Client: How does a nanobody grip a site built entirely of loops, where histidines and acidic side chains sit among hydrophobic ones? The target is a metallophosphoesterase TT1561-like domain-containing protein from Desulfovibrionaceae.

Target sequence: MPSAQPLSSFAVPASGTSGAAAPSSGVRTWIVMGDLHDKAARLGEIQGLEEADGIIVTGDLTVTGGAAQARNVLEKLTRYNPVIYAQIGNMDRAEVTDWLAKQGWNTHLCVRELAPGVALMGLGGSTFTPFGTPSEFPESRFADWLEHMWREARTYRHVVLSVHTPPHDTLCDIVGDGIHVGSSAVRDFILDAQPDVCLCGHIHESRAVDRLGRTVLVNPGAFATGGYAVLRLAGDDLSVTLHMLD

Starting nanobody: EVQLVESGGGLVQPGGSLRLSCAASGRTDSIAAMGWYRQAPGKGRELVAGIIVSNSYTGYADSVKGRFTISRDNAKNTLYLQMNSLRPEDTAVYYCAFGPDANSFPYLTDYLYWGQGTLVTVSS

This is the structural model for those sequences.
Amino acid sequence: MPSAQPLSSFAVPASGTSGAAAPSSGVRTWIVMGDLHDKAARLGEIQGLEEADGIIVTGDLTVTGGAAQARNVLEKLTRYNPVIYAQIGNMDRAEVTDWLAKQGWNTHLCVRELAPGVALMGLGGSTFTPFGTPSEFPESRFADWLEHMWREARTYRHVVLSVHTPPHDTLCDIVGDGIHVGSSAVRDFILDAQPDVCLCGHIHESRAVDRLGRTVLVNPGAFATGGYAVLRLAGDDLSVTLHMLD
Amino acid sequence: EVQLVESGGGLVQPGGSLRLSCAASGRTDSIAAMGWYRQAPGKGRELVAGIIVSNSYTGYADSVKGRFTISRDNAKNTLYLQMNSLRPEDTAVYYCAFGPDANSFPYLTDYLYWGQGTLVTVSS
């Protein structure tokens, strides 16, 4: 919680500020990462990690691992910041969701409050891949889950979507020479509901910022290779920026 | 760089078996996934089977599940595909592929390493 400016150390008359709704709102930040694939050694290189209002993990804590592997990763994160919002990616076994829920950290299929008036909707896993990874779901199930969560999330002033799989046909879902592999259900939801921000991952080579309507879409790339993002709330202004470790 | 050489292709009758081999050489320390693709005449390449290097997790295309088995021999740096109960629709050039990222491996990215291919013909 940001304190009042250093001006609290001098007597500013209350009546001197009475005419304007003086902005006293603090700045909140969340560190956004995903695609850790069991690798958390570089957490200490992130500026502001300990001071952040929390860590948002979009998925792929492990490489086909379960609760034990996910615990190993998240114990390292909690040494820096105990406020965790996390979900499975396609590489995480289904039991990881249950374990995250027991810790109070799960965002998969949940609507969580990041700050007053700011909801986080979580959708983990991916649509089907030719490889057949542990947590894959049909597009129709993605659509149903997003619709269900939206009924609650839409009551908030700001909505952040944390979805492991990027929306189809954006800068965030490109593999190789221009092949789009993202979810059509996620795309259709964003175009219809227009959340403020979509945080995604899954496609490591598509580290990018894009837009779908007014929605700002961010894929920070894999944390395993140094990519992350910072979600910032300043007053009513919600923004997100890409970052890369050296 | 990684160099891949396939072998073991040939002509076989329906219901028969073949074992494909892929010998790898060069720098493989950055490889996260390995597998087999195939390309039938007039069609694109499709993933047949893959292995994630770090934990040996395997995945298979639906069309080959229960009939094909992917495996590797770490000591020989060799990838195998055991193909049983072969069908005419399995006729294709089979390619060994290695890639640096398991999530992108199944999508024919331009940074996969490829062998030259070995032809498998299933015909009476």
């Amino acid at each position: 919680m940001p304190s009042a400016q250093p001006l609290s150390s001098f007597a500013v008359p209350a009546s001197g500020t009475s005419g304007a709704a003086a902005p006293s709102s603090g700045v909140r930040t969340w560190i956004v990462m995903g695609d850790l694939h069991d690798k958390a050694a570089r957490l200490g290189e992130i500026q502001g990690l300990e001071e952040a209002d929390g860590i948002i993990v979009t998925g792929d804590l492990t490489v086909t691992g379960g609760a034990a592997q996910a615990r190993n990763v998240l114990e390292k994160l909690t040494r820096y910041n105990p406020v965790i919002y996390a979900q499975i990616g396609n590489m995480d076994r289904a039991e990881v969701t249950d374990w995250l829920a027991k810790q109070g950290w799960n965002t998969h299929l949940c609507v969580r409050e990041l700050a007053p008036g700011v909801a986080l909707m979580g959708l983990g896993g991916s649509t089907f891949t030719p490889f057949g990874t542990p947590s894959e779901f049909p597009e129709s199930r993605f659509a149903d889950w997003l619709e269900h969560m939206w009924r609650e999330a839409r009551t908030y002033r700001h909505v952040v979507l944390s979805v492991h799989t990027p929306p189809h046909d954006t800068l965030c879902d490109i593999v190789g020479d221009g092949i789009h592999v993202g979810s059509s259900a996620v795309r259709d939801f964003i175009l219809d509901a227009q959340p403020d921000v979509c945080l995604c991952g899954h496609i490591h080579e598509s580290r990018a910022v894009d837009r779908l309507g007014r929605t700002v879409l961010v894929n920070p790339g894999a944390f395993a290779t140094g990519g992350y993002a910072v979600l910032r709330l300043a007053g009513d202004d919600l923004s997100v920026t890409l970052h890369m470790l050296d | 760089e990684v160099q891949l050489v396939e072998s073991g292709g040939g002509l076989v009758q329906p219901g028969g078996s073949l074992r494909l081999s892929c010998a790898a050489s060069g720098r493989t320390d950055s490889i996260a996934a390995m597998g087999w693709y195939r390309q039938a005449p007039g069609k694109g390449r499709e993933l047949v089977a893959g292995i994630i290097v770090s934990n040996s997790y395997t995945g298979y295309a639906d069309s080959v599940k229960g009939r094909f088995t992917i495996s590797r021999d770490n000591a020989k740096n060799t990838l195998y595909l055991q193909m049983n109960s072969l069908r005419p629709e399995d006729t294709a050039v089979y390619y060994c592929a290695f890639g640096p990222d398991a999530n992108s491996f199944p999508y024919l990215t331009d940074y996969l390493y490829w062998g030259q291919g070995t032809l498998v013909t299933v015909s009476s």

Consultant: It has to cover the hydrophobic surface without stranding the polar groups beside it. Every structure and outcome here is a model's prediction, and none is a laboratory measurement. Numbering runs sequentially along each chain, with no antibody scheme. Mutations are always in the binder, and each trial is compared with the reference, the best design so far.

Client: The first trial is N103T, in CDR3. Asn103 hydrogen-bonds to the target's Asp60, Asn90 and His204 and rests on Met91. What happens?

Consultant: Predicted affinity falls. Thr103 touches the target's His37 and Met91 and keeps the His204 bond, but loses those to Asp60 and Asn90. The shorter side chain probably cannot span that polar cluster.

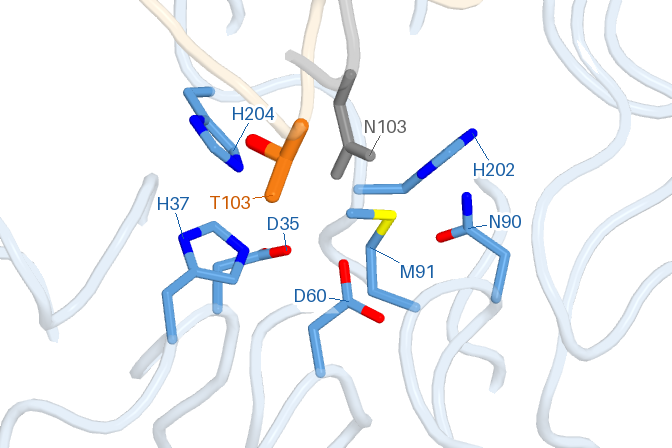
N103T near the target's Asp60, Asn90 and His204, with the old side chain gray, the new one orange and target residues blue. These views use one predicted model apiece and draw its polar contacts as dashes; the discussion ignores those that don't recur across predictions.

Client: What about N103T+T109S+Y111D? Thr109 lies against the target's Gly176, and Tyr111 grazes its Glu205.

Consultant: The combination is predicted to be tolerated, so the reference stays. Thr103 bonds to the target's His37, Ser109 skims Glu205, and Asp111 has no stable partner. These contacts do not explain why N103T costs less here.

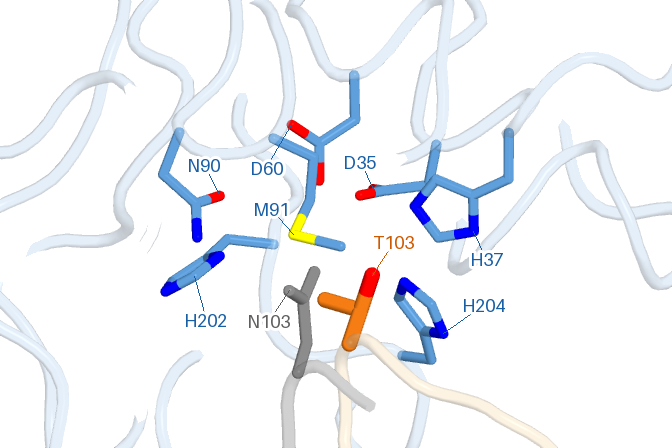
N103T with the target's His37, Asp60, Asn90 and His204.

Client: And A32K, in CDR1? Ala32 has no lasting contact with the target.

Consultant: Predicted affinity is essentially unchanged. Lys32 finds no partner either, so its charge presumably stays in solvent. It is not carried forward.

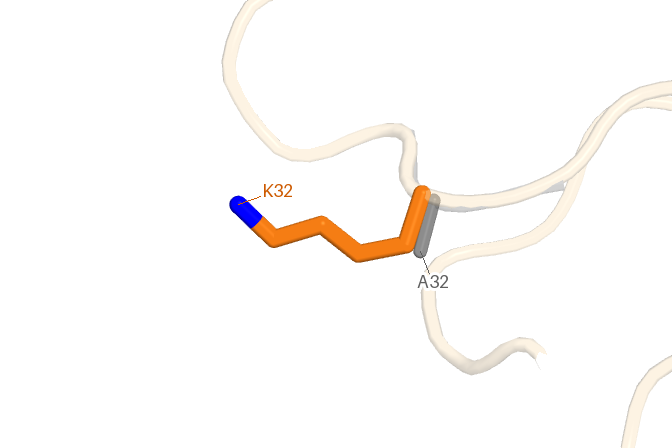
A32K, with no target residue near enough to draw.

Client: T109G removes the side chain lying against the target's Gly176. Does that matter?

Consultant: It is predicted to be tolerated, without displacing the reference. Gly109 only brushes the target's Glu205, while the binder's Leu47 picks up Phe131 and its Tyr107 picks up Ile203. The threonine seems dispensable.

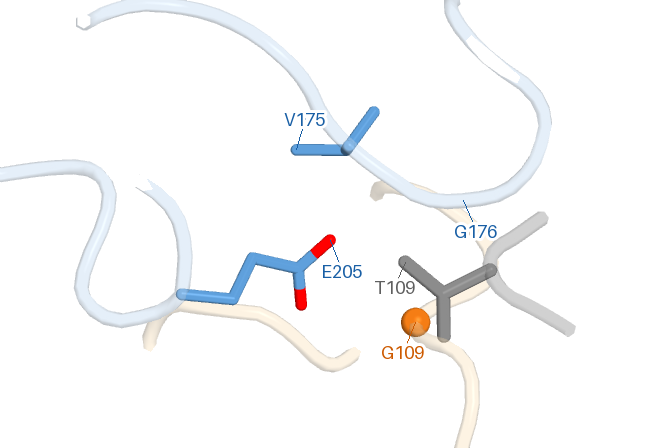
T109G beside the target's Val175, Gly176 and Glu205.

Client: Next is T58M+Y107T+Y111I. Thr58 grazes the target's Phe131, Tyr107 lies across Pro130, Val175 and Val181, and Tyr111 skims Glu205.

Consultant: This is predicted to be severely damaging, and no reliable binding pose emerges. Losing the Tyr107 ring is a plausible cause, since threonine cannot cover the same hydrophobic patch, but the other mutations may contribute.

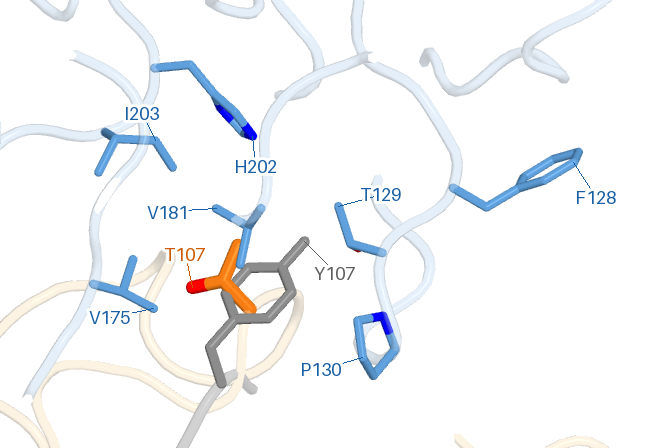
Y107T, laid onto the earlier design's pose, with the target's Pro130, Val175 and Val181.

Client: How does I52F+A102D+T109Y fare? Ile52 nestles against the target's Val63, Met91 and Phe131. Ala102 lightly touches the latter two, and Thr109 meets Gly176.

Consultant: It is computed to be unfavorable, with no dependable pose to inspect. Phe52 may crowd its niche, or Asp102 may bring charge against hydrophobic surface. Neither can be separated from the added bulk of Tyr109.

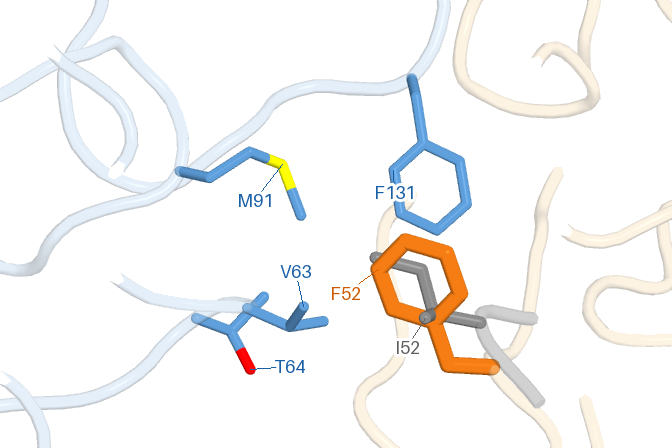
I52F among the target's Val63, Thr64, Met91 and Phe131.

Client: What about A102I alone, replacing that alanine at the edge of the target's Met91 and Phe131?

Consultant: Predicted affinity rises, and this becomes the reference. Ile102 packs against the target's His37, Val63 and Met91, while the binder's Asn103 gives up Met91. The larger hydrophobic side chain probably fills space that alanine leaves empty.

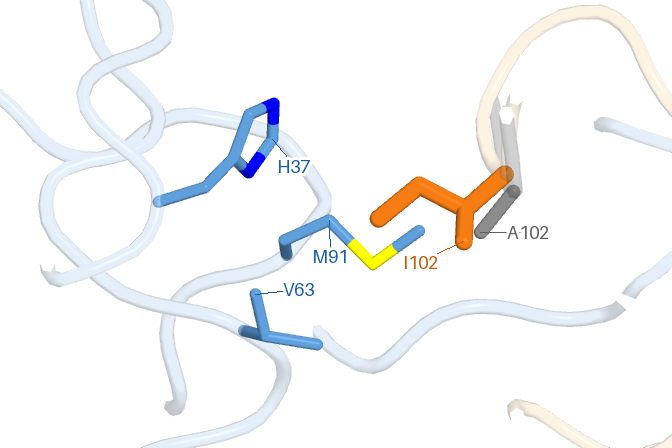
A102I with the target's His37, Val63 and Met91.

Client: Now N103T on this background. Asn103 here bonds to the target's Asp60, His204 and the His202 backbone, and leans on both histidines.

Consultant: This time it is computed to be favorable, and it is kept. Thr103 rests on the target's His202 and retains the His204 bond. With the binder's Ile102 covering Met91, and the bond to the target's Asn90 already gone, asparagine may have less to offer. The same mutation can fare differently once its neighbor changes.

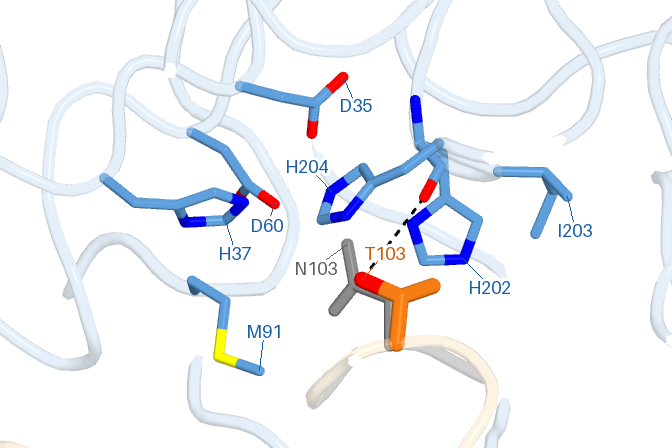
N103T near the target's Asp60, His202 and His204.

Client: Then S54Q+D110T+Y111L? Ser54 grazes the target's Val63, Asp110 sits near its Asp177, and Tyr111 contacts Gly176 and bonds to Glu205.

Consultant: The set is predicted to be advantageous, and all three enter the reference. Gln54 hydrogen-bonds to the target's Asp38 and lies against Val63. Thr110 removes a pairing of negative charges, while Leu111 only brushes Glu205. Longer reach and less repulsion could both help, though no single mutation can take the credit.

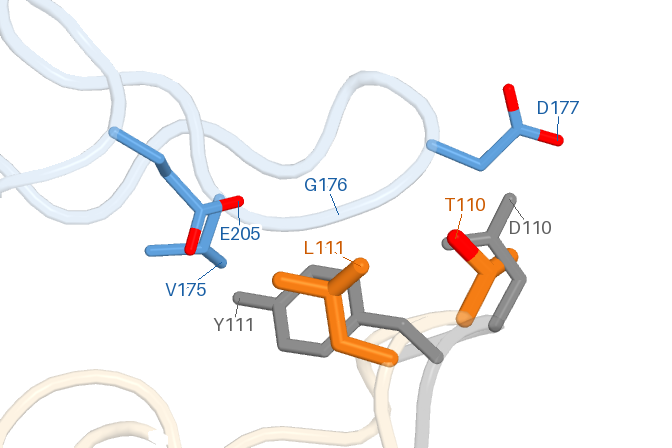
Y111L and D110T beside the target's Gly176, Asp177 and Glu205.

Client: What of A33V+Q54V+P106I? Ala33 has no stable contact, Gln54 holds the target's Asp38 and Val63, and Pro106 sits on Pro130 and Phe131.

Consultant: Predicted affinity falls. Val33 remains out of contact, Val54 cannot bond to the target's Asp38, and Ile106 shifts to Thr129 and Thr133. The binder's Tyr57 also loses its bond to the target's Gly132 backbone. The missing hydrogen bonds may explain the decline.

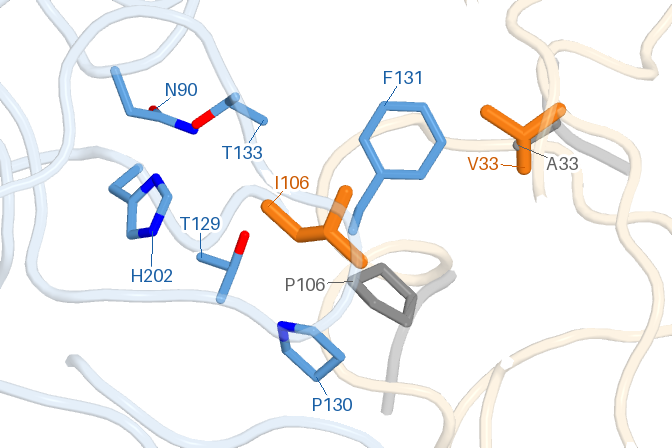
P106I and A33V, with the target's Thr129, Pro130, Phe131 and Thr133.

Client: Consider I102L+Y107R+L108I. Ile102 contacts the target's His37, Val63 and Met91, Tyr107 covers Pro130, Val175 and Val181, and Leu108 skims Ile179.

Consultant: That is computed to be strongly unfavorable. Leu102 loses the target's Met91, Arg107 keeps only Val181, and Ile108 makes no lasting contact. Hydrophobic packing thins in two places, and a charged arginine is probably a poor substitute for the ring.

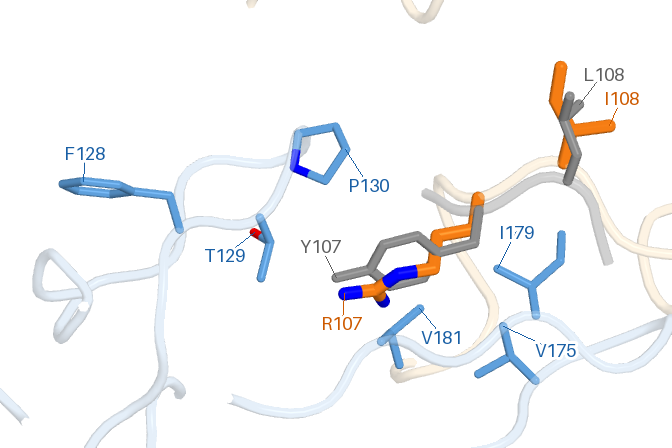
Y107R and L108I near the target's Pro130, Val175, Ile179 and Val181.

Client: And Y57L+G59K+T109I? Tyr57 lies against the target's Thr64, Phe131 and Pro134 and bonds to the Gly132 backbone. Gly59 grazes Phe131, and Thr109 brushes Val175, Gly176 and Glu205.

Consultant: Predicted affinity falls sharply, and no trustworthy pose remains. Leucine lacks both the flat ring and the hydroxyl of tyrosine, and lysine may not fit where glycine sits. Both explanations are tentative without a pose.

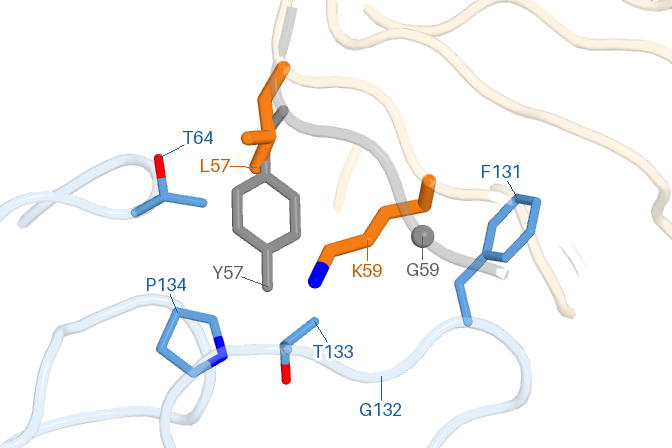
Y57L and G59K with the target's Thr64, Phe131, Gly132 and Pro134.

Client: What about T103I+P106I+T109G? Thr103 touches the target's His202 and Ile203 and bonds to His204 and the His202 backbone. Pro106 sits on Pro130 and Phe131, and Thr109 has only glancing contacts.

Consultant: Together they are predicted to be advantageous and give a new reference. Ile103 packs along the target's His202, Ile203 and His204, Ile106 rests on Phe131, and Gly109 stays peripheral. The binder's Tyr107 gains a hydrogen bond to His202, and its Tyr60 forms a backbone-to-backbone bond with Phe131. Packing and these new bonds may outweigh the threonine's lost ones, though the individual contributions are unresolved.

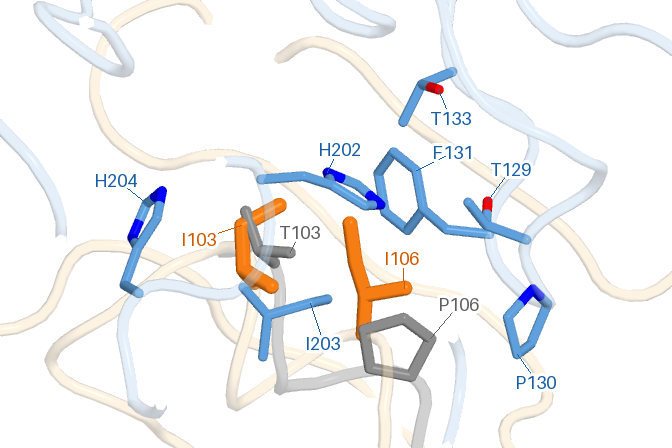
T103I and P106I with the target's Phe131, His202, Ile203 and His204.

Client: Next, Y57K+G59R+T110V. Tyr57 and Gly59 still flank the target's Phe131, while Thr110 touches Gly176 and bonds through its backbone to Glu205.

Consultant: The predicted effect is highly damaging. Lys57 loses the tyrosine's contacts and approaches the target's Arg93, a like charge. Arg59 presses on Phe131, and Val110 keeps Gly176. The binder's Leu47 loses Pro130 and its Tyr60 loses the Phe131 bond, suggesting that bulk at 59 pushes the surfaces apart.

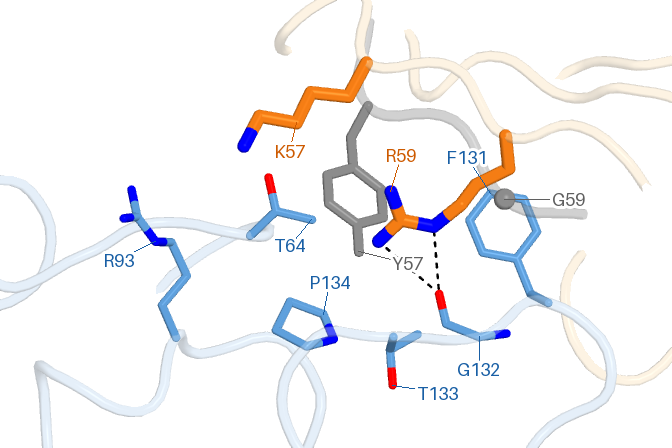
Y57K and G59R near the target's Arg93, Phe131 and Pro134.

Client: How about Q54I+I106S+G109S? Gln54 holds the target's Asp38 and Val63, Ile106 rests on Phe131, and Gly109 skims Gly176 and Glu205.

Consultant: This is computed to be unfavorable. Ser109 gains a bond to the target's Glu205, but Ile54 and Ser106 make only faint contacts. The Asp38 bond disappears, as do bonds from the binder's Tyr57, Tyr60 and Asp101. The new bond apparently cannot repay those losses.

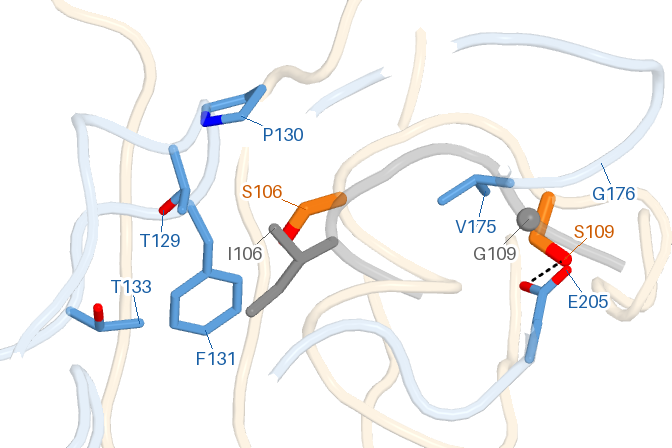
I106S and G109S with the target's Pro130, Phe131 and Glu205.

Client: And Q54K+G59V+D101L? Gln54 bonds to the target's Asp38, Gly59 grazes Phe131, and Asp101 both touches and bonds to His204.

Consultant: Predicted affinity falls steeply, even though Lys54 forms a salt bridge with the target's Asp38. Leu101 hardly reaches His204, and Val59 presses on Phe131. The binder's Leu47 and Tyr60 lose the same contacts as with Arg59, again hinting at crowding, though losing Asp101 may matter as much.

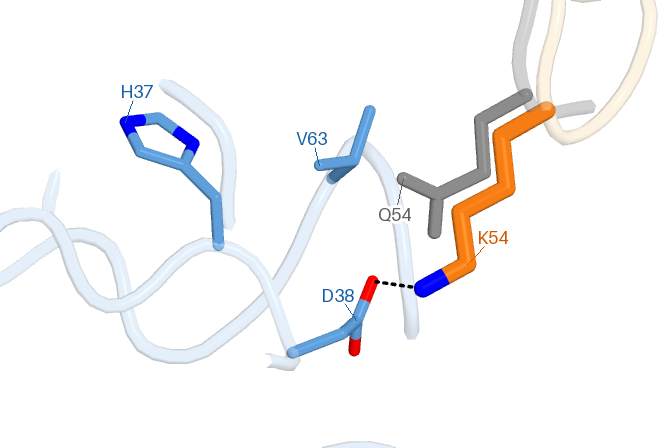
Q54K with the target's His37, Asp38 and Val63.

Client: Which design comes out best overall?

Consultant: The reference carrying S54Q+A102I+N103I+P106I+T109G+D110T+Y111L relative to the start. Its predicted affinity is far higher, and its interface is modelled with confidence.

Final sequence: EVQLVESGGGLVQPGGSLRLSCAASGRTDSIAAMGWYRQAPGKGRELVAGIIVQNSYTGYADSVKGRFTISRDNAKNTLYLQMNSLRPEDTAVYYCAFGPDIISFIYLGTLLYWGQGTLVTVSS

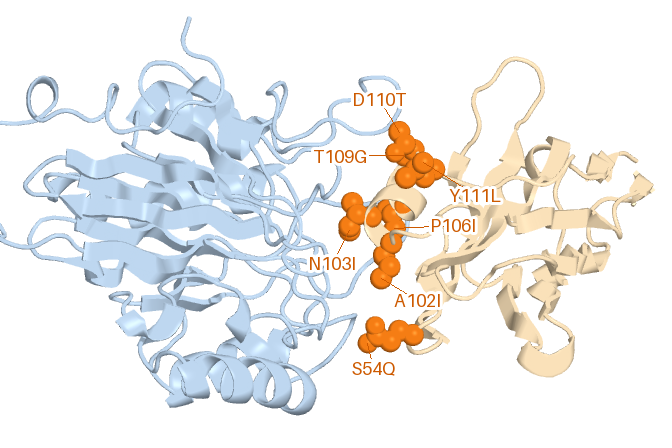
The final complex, with the target pale blue, the binder pale orange and side chains that differ from the start as orange spheres.

Client: So what does this target want from a binder?

Consultant: The predictions favor hydrophobic coverage secured by hydrogen bonds. The clearest case is binder Ile102 against the target's Val63 and Met91. With that in place, threonine suits position 103, and isoleucine serves there in the best combination, along the target's His202 to His204.

The remaining preferences rest on grouped mutations or modelled contacts. They favor tyrosines at binder positions 57 and 107, each offering a ring and a hydrogen bond. The binder's Leu47, Ile52 and Ile106 surround the target's Phe131, while glycine at 59 seems to let Tyr60 reach that residue's backbone. For polar partners, the best design pairs binder Gln54 with target Asp38, Asn55 with Thr64, Asp101 with His204, and Ser104 and the Thr110 backbone with Glu205.

The predictions argue against replacing either tyrosine, adding bulk at 59, or placing like charges near the target's Arg93 and Asp177. Binder position 32 accepts lysine and 109 accepts glycine with little effect, and a new salt bridge or hydrogen bond is no guarantee of a predicted gain when other contacts are lost.